# Mutating a nanobody against a Sulfolobaceae selenoprotein

The target was a selenoprotein from Sulfolobaceae, or possibly one domain of it. Its site consisted of two helical stretches and a short loop, with hydrophobic side chains bordered by charged ones.

Target sequence: MHSVKIVYCRPCGYLDRAINLARDILAYFENVEVTLEQGKNGIFDVYLNGELIFSRYQEKRFPEHEEILKQIGKKVIIS

Starting nanobody (VHH): QVQLQESGGGLEQPGGSLRLSCATSGVTSSLIYTGWYRQAPGKQRELVATFFVFDAELYADFVEGRFTISRDNAKNTVYLQMNGLRPEDTAVYYCHAKRRDYETGRYENYWGQGTQVTVSS

A model of the two together, with the target as the first chain:
Amino acid sequence: MHSVKIVYCRPCGYLDRAINLARDILAYFENVEVTLEQGKNGIFDVYLNGELIFSRYQEKRFPEHEEILKQIGKKVIIS
Amino acid sequence: QVQLQESGGGLEQPGGSLRLSCATSGVTSSLIYTGWYRQAPGKQRELVATFFVFDAELYADFVEGRFTISRDNAKNTVYLQMNGLRPEDTAVYYCHAKRRDYETGRYENYWGQGTQVTVSS
Repeated sequence: MHSVKIVYCRPCGYLDRAINLARDILAYFENVEVTLEQGKNGIFDVYLNGELIFSRYQEKRFPEHEEILKQIGKKVIIS
Repeated sequence: QVQLQESGGGLEQPGGSLRLSCATSGVTSSLIYTGWYRQAPGKQRELVATFFVFDAELYADFVEGRFTISRDNAKNTVYLQMNGLRPEDTAVYYCHAKRRDYETGRYENYWGQGTQVTVSS
């Protein structure tokens, strides 16, 4: 079982972005669980098995779903 | 509900090229993976390359940039262009598709019959 955690700024209005990303992750990977965690201060971070794989702070943008799914797929499908 | 038909295998020299085709038919709108696996004698079936998440592509590390997956949606056909062939690529190549049933959330895997690729040593 693989785990994904999405930490998102609730007061910033990022909930729909987090939900839509989680929906796509769950649709494409049947052995993955997804946790949404509320945060603040503009955060939008994605963790795969505890490893940070995307941060809005670092990238200065939101993730495209394809880039996140590709990183997850590399670990889940190939490994 | 999904039928897969491979073609294009054969015998080739090291360094040569082959192009595999997989015609898909049936209920294809809910396919989430479509791609290629291979199995050599005495080995487990292993991923070669797949489409997932619409146009996202994944390649196994052993591909090392030699193979390219592509598709023609008008023909419902997925291709594997194999360049720089090596004897180690000798295997039966299988087309694979994975479907998610929207109503039940269940996943279904479909396999073609396989096409033999042989690279002389």

Numbering runs sequentially along each chain, without an antibody scheme. All structures and reported effects came from computational prediction rather than measurement.

Initially, the nanobody's CDR1 lay against target Y28 and I77, CDR2 followed the target helix from E66 to I77, and CDR3 met target L26, A27 and E30. Every mutation below was in the nanobody, and the residues it contacted belong to the target. Each mutant was compared with the baseline, meaning the best design so far.

## R100->N and Y107->W

In CDR3, R100 rested against target A27, while Y107 touched E30 and hydrogen-bonded to the L26 backbone. Predicted binding was stronger, and this mutant became the baseline.

N100 hydrogen-bonded to the A27 backbone. W107 gave up the L26 bond but spread across A27, Y28, F29 and E30. Either the short amide or the broad indole could have supplied the gain.

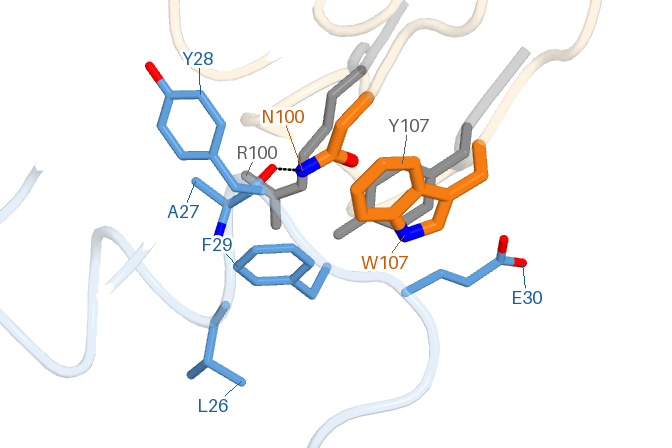
R100->N and Y107->W by target L26 to E30, with old side chains gray, new ones orange and target residues blue. Here and below, any dashes link polar atoms that lie close in one sampled model; only those that persist from model to model count as bonds in the text.

## F54->T and Y59->D

These CDR2 aromatics only grazed the target, F54 at Y28 and Y59 at I78. Replacing them made predicted binding far weaker, and the baseline stayed.

The mutant could not be placed reliably, and such light contacts did not explain the loss. The rings may have supported the loop's shape.

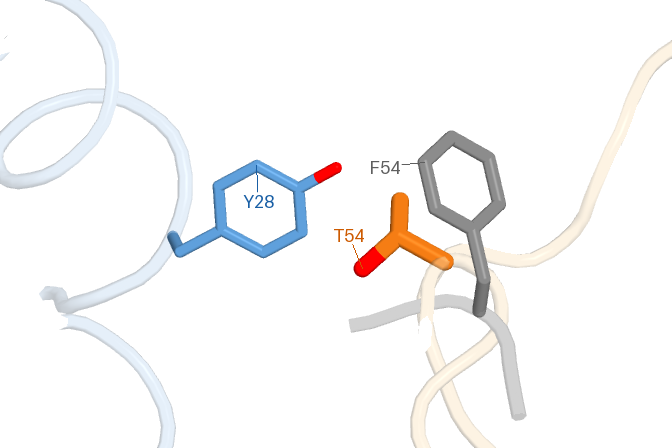
F54->T near target Y28, with the mutant laid onto the baseline's pose.

## F52->Y, N100->L and W107->S

F52 lay against target K70 and I77, N100 bonded to the A27 backbone, and W107 covered A27 through E30. The mutant was predicted to bind more weakly and was dropped.

Y52 added a hydrogen bond to the K70 backbone, but L100 offered only packing against A27 and Y28, and S107 hardly reached the target. Nanobody K98 also lost its salt bridge to E30. The CDR3 losses probably outweighed the new bonds.

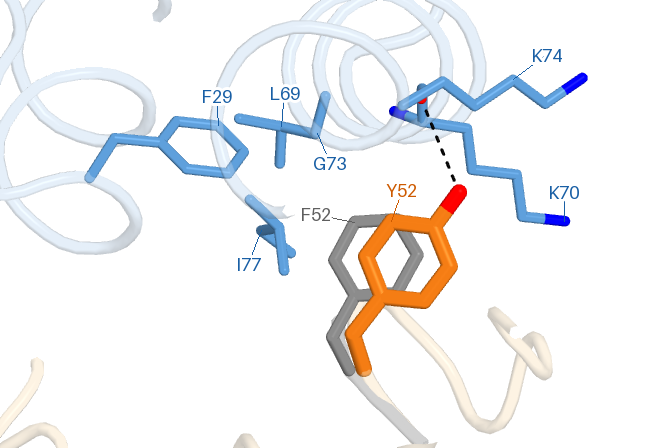
F52->Y among target K70, G73 and I77.

## Y33->Q

Y33 in CDR1 hydrogen-bonded to the backbone of target Y28 and touched I77. Predicted binding was essentially unchanged, so tyrosine stayed.

Q33 kept the I77 contact without the hydrogen bond, while CDR2 contacts shifted. That bond therefore seemed dispensable.

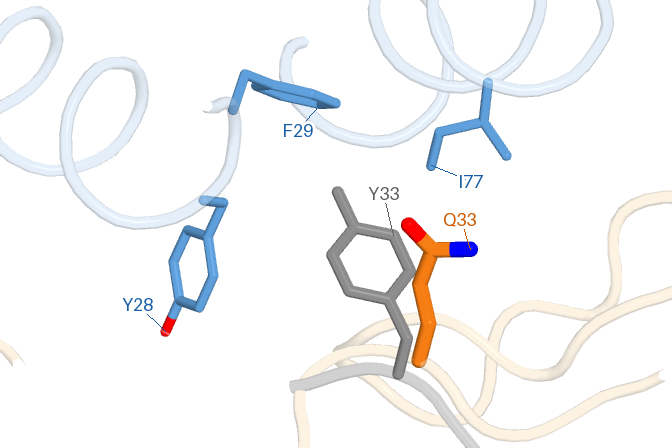
Y33->Q beside target Y28, F29 and I77.

## Y33->W and L58->N

Y33 linked target Y28 and I77, and L58 in CDR2 leaned on K74 and I77. Far weaker predicted binding ruled this pair out.

No reliable bound arrangement emerged. Putting a polar amide against hydrophobic I77 was a plausible cause, though the bulkier W33 could also have contributed.

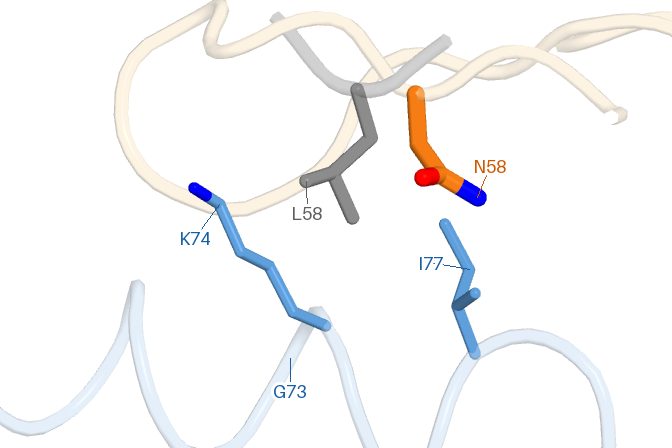
L58->N near target G73, K74 and I77.

## Y102->W

Y102 in CDR3 sat against target A27. Tryptophan left predicted binding about the same and was not kept.

W102 also touched A27, so the larger ring apparently found no useful extra surface.

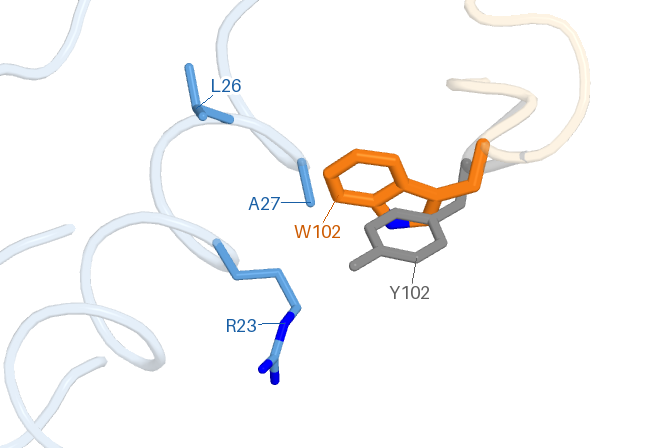
Y102->W alongside target R23, L26 and A27.

## T50->D and V53->I

In CDR2, T50 had no consistent partner, while V53 touched target Y28 and L69. Predicted binding held level, and the baseline remained.

D50 stayed out of contact, and I53 kept only Y28. Nanobody F52 and F54 gained packing around target Y28 as L58 lost K74 and I77, perhaps an even trade.

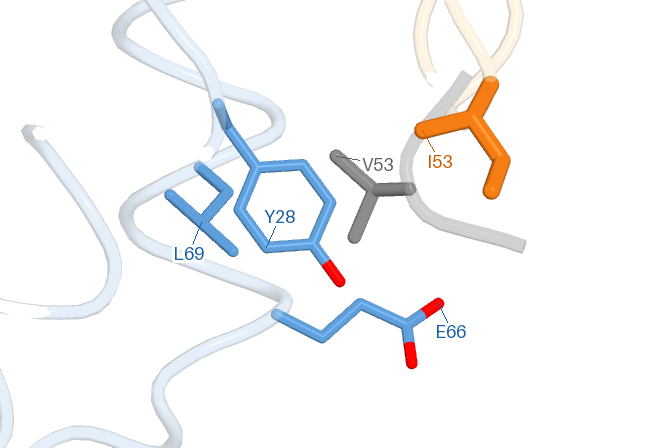
V53->I with target Y28, E66 and L69.

## F52->V and F54->K

F52 contacted target K70 and I77, while F54 brushed Y28. The pair gave weaker predicted binding and was discarded.

V52 only skimmed F29 and I77, and K54 remained marginal at Y28. Lost packing at position 52 was a likely contributor, although the lysine's effect could not be separated.

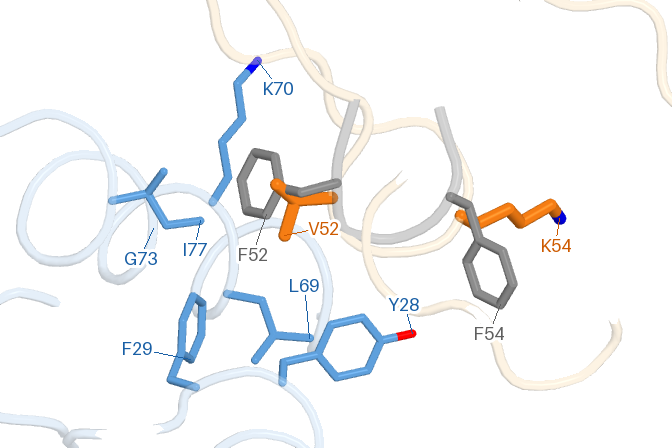
F52->V and F54->K near target Y28, F29, K70 and I77.

## F52->I and F54->H

The same rings were replaced, F52 against target K70 and I77 and F54 at the edge of Y28. Again predicted binding was weaker, leaving the baseline intact.

Both new side chains made only glancing contacts. A salt bridge from nanobody D61 to target K74 appeared, but seemingly could not offset the looser fit.

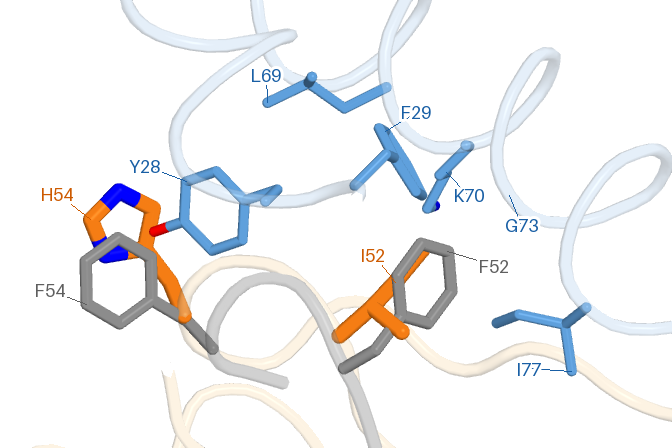
F52->I and F54->H near target Y28, L69, K70 and I77.

## Y33->W, N100->Y and W107->I

Y33 and N100 bonded to the target backbone at Y28 and A27, respectively, and W107 spanned A27 through E30. This combination weakened predicted binding and was set aside.

W33 preserved its backbone bond and touched F29, so tryptophan could be accommodated there. Y100 touched A27 without a hydrogen bond, and I107 made little contact, which again suggested a cost in CDR3.

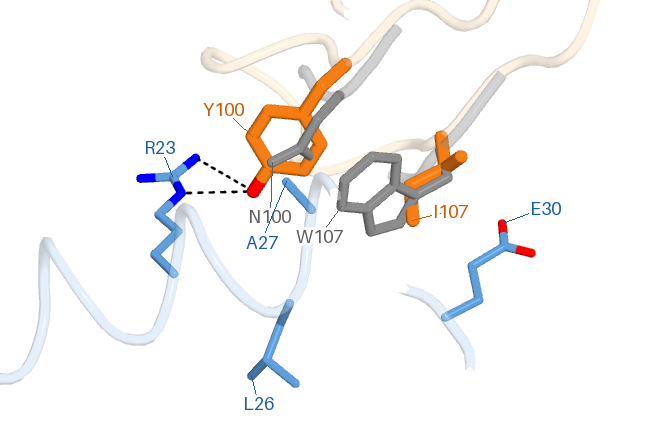
W107->I and N100->Y by target L26, A27 and E30, with the old binder laid onto the new pose.

## Y33->Q, V53->P and Y102->L

Y33 engaged target Y28 and I77, V53 touched Y28 and L69, and Y102 met A27. There was no clear change in predicted binding, and none of these mutations was adopted.

P53 still lay against Y28, Q33 grazed I77, and L102 had no stable contact. CDR2 apparently tolerated proline's rigid backbone, and the ring at 102 seemed to contribute little.

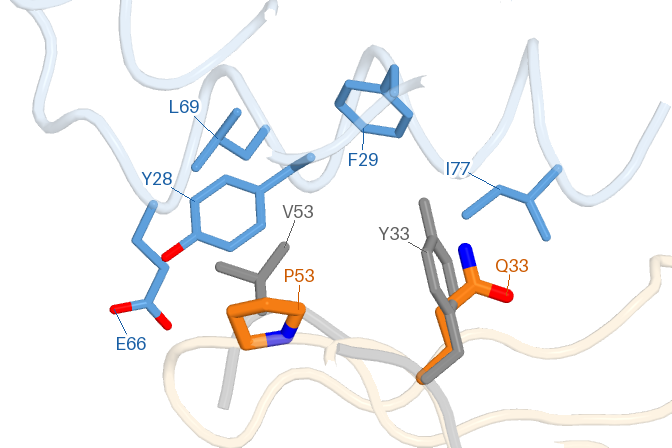
Y33->Q and V53->P around target Y28, L69 and I77.

## F52->L

Here F52, which rested on target K70 and I77, was changed alone. Predicted binding became weaker, so the baseline kept phenylalanine.

L52 scarcely reached either residue. In this baseline, the ring's extra reach appeared to matter.

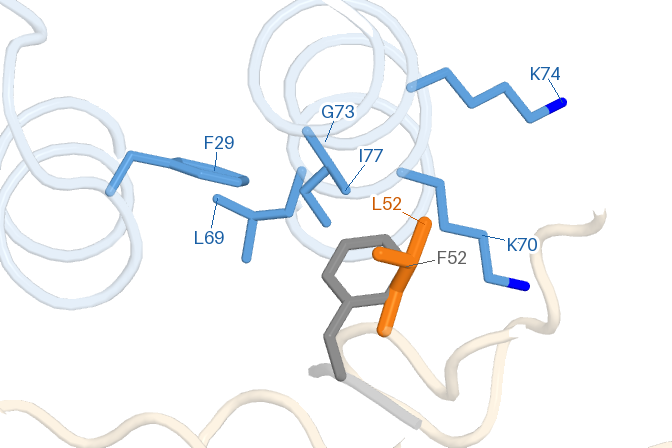
F52->L facing target F29, K70 and I77.

## L58->W and Y59->F

L58 contacted target K74 and I77, and Y59 lightly touched I78. The mutant roughly matched the baseline in predicted binding and did not replace it.

W58 retained I77, whereas F59 had no regular partner. Hydrophobic cover over I77 may have sufficed, and the Y59 hydroxyl looked unnecessary.

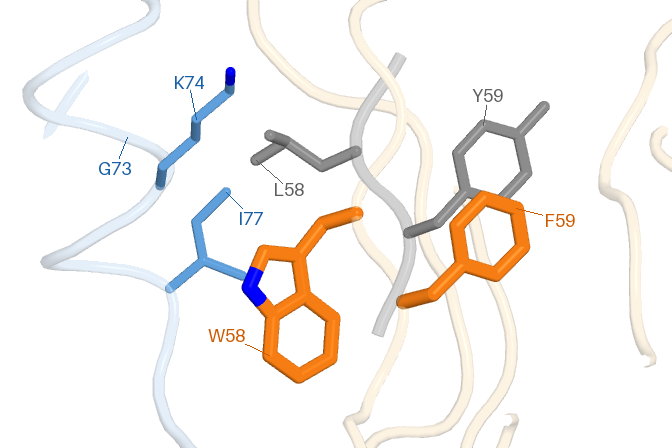
L58->W and Y59->F beside target G73, K74 and I77.

## T50->S and Y59->R

T50 made no lasting contact, and Y59 just reached target I78. With these mutations predicted binding was weaker, and both were dropped.

S50 and R59 remained similarly peripheral, so their own contacts did not explain the result. An indirect effect was possible, since nanobody F54 replaced V53 against target L69.

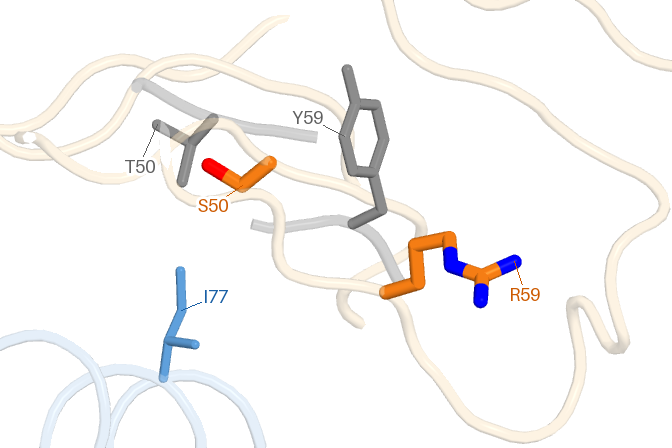
Y59->R and T50->S with target I77.

## A56->I

The small A56 in CDR2 touched target K70. Isoleucine strengthened predicted binding and entered the baseline.

I56 reached E66 as well as K70, a helical turn apart, probably using the nonpolar stems of those charged side chains. Its neighbors also rearranged: nanobody F52 traded K70 and I77 for Y28 and F29, and F54 took over L69 from V53.

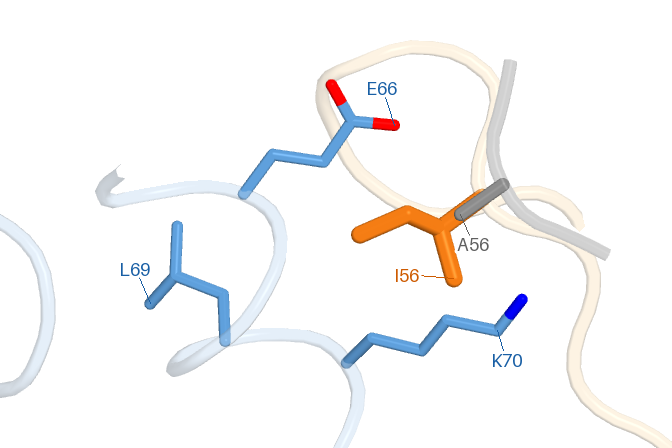
A56->I against target E66, L69 and K70.

## Y33->S and I56->L

Y33 bonded to the backbone of target Y28, and I56 spanned E66 and K70. Predicted binding came out weaker, and the baseline stood.

S33 lost steady contact, while L56 shifted to K70 and K74. Serine may have been too short, or leucine's different branching may have displaced CDR2 along the helix.

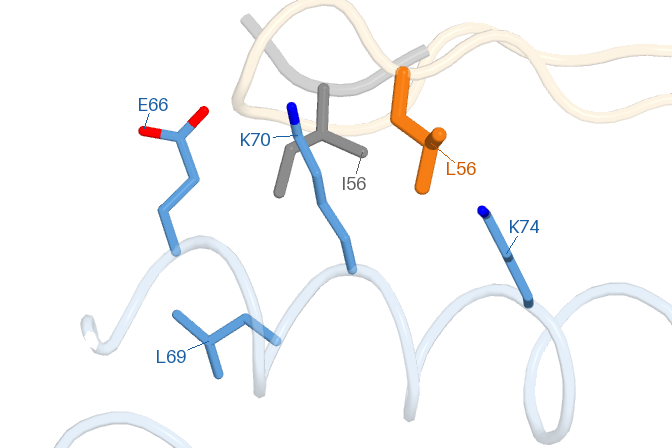
I56->L along target E66, K70 and K74.

## Y33->Q and F54->Y

Y33 held its bond to target Y28, and F54 now lay against E66 and L69. The result was stronger predicted binding, and both mutations were carried forward.

Y54 kept those contacts, added H65 and hydrogen-bonded to D24, linking the target's helices. Q33 touched I77. Because Y33->Q alone had been neutral, the new hydroxyl was the likelier cause, although that comparison used an earlier baseline.

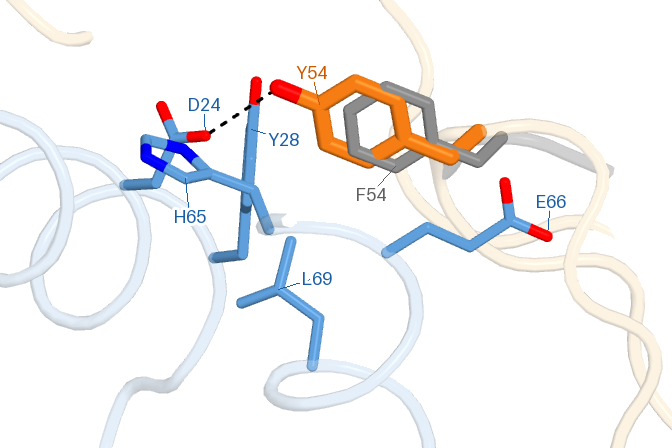
F54->Y amid target D24, H65, E66 and L69.

## I32->V, F52->L and V53->P

I32 in CDR1 and V53 both touched target Y28, while F52 contacted Y28, F29 and I77. Together the mutations made predicted binding stronger, giving a new baseline.

V32 and P53 stayed on Y28, and L52 kept F29. Nanobody K98 and N100 gained packing against E30 and A27, respectively. Smaller side chains and a stiffer CDR2 may have improved the seating, but no single mutation could be credited. F52->L had been unfavorable alone, so its effect probably depended on its neighbors.

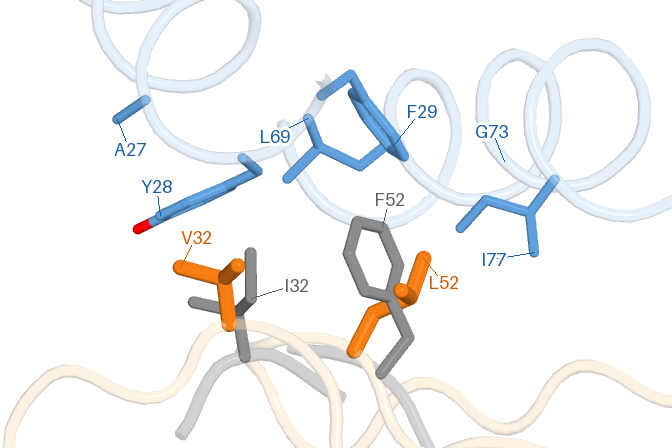
F52->L and I32->V around target Y28, F29 and I77.

## L52->S, L58->F and Y59->L

L52 touched target F29, L58 lay along K70, G73 and I77, and Y59 brushed I78. This mutant had weaker predicted binding and was rejected.

F58 extended to K74 and I78, but S52 lost contact and L59 remained marginal. Uncovering F29 or removing the ring at 59 may have cost more than F58 added.

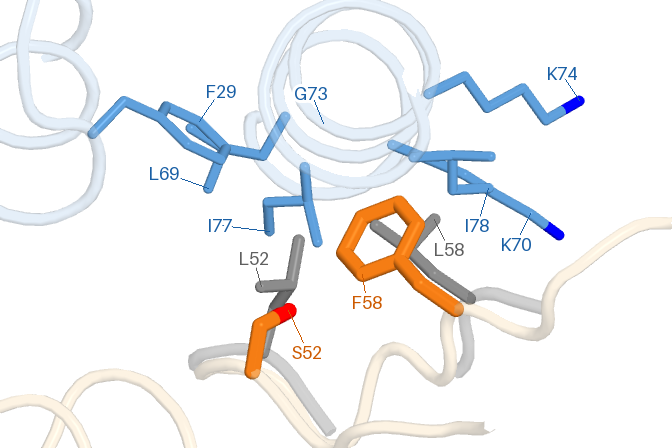
L58->F and L52->S by target F29, K74, I77 and I78.

## What the predictions favored for this target

The best design combined I32->V, Y33->Q, F52->L, V53->P, F54->Y, A56->I, R100->N and Y107->W. Its predicted binding was far stronger than the starting nanobody's, and its interface was modelled with confidence.

Final sequence: QVQLQESGGGLEQPGGSLRLSCATSGVTSSLVQTGWYRQAPGKQRELVATFLPYDIELYADFVEGRFTISRDNAKNTVYLQMNGLRPEDTAVYYCHAKRNDYETGRWENYWGQGTQVTVSS

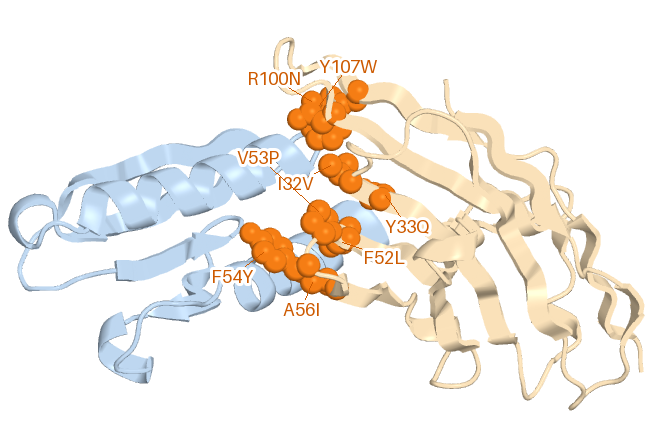
The final complex, with the target pale blue, the binder pale orange and side chains that differ from the start as orange spheres.

Along the target's helices, the predictions favored a hydrophobic CDR2 face with a well-placed polar group. Nanobody I56 covered E66, L69 and K70, and L58 continued over G73 and I77. Y54 supplied a ring against H65, E66 and L69, plus a hydrogen bond to D24. Compact V32, P53 and L52 suited the target's aromatic Y28 and F29.

Around the target's loop, the preferred CDR3 had a broad aromatic at 107, an asparagine at 100 bonding to the A27 backbone, and K98 pairing with E30. Nanobody position 102 was permissive, and position 33 accepted tyrosine or glutamine.

The predictions argued against shrinking position 52 in isolation or replacing N100 and W107 together. Serine at 33 or 52, asparagine at 58, and loss of the six-membered ring at 54 or 59 also accompanied weaker predicted binding. Those appeared only in combinations, so each remained a caution rather than a demonstrated cause.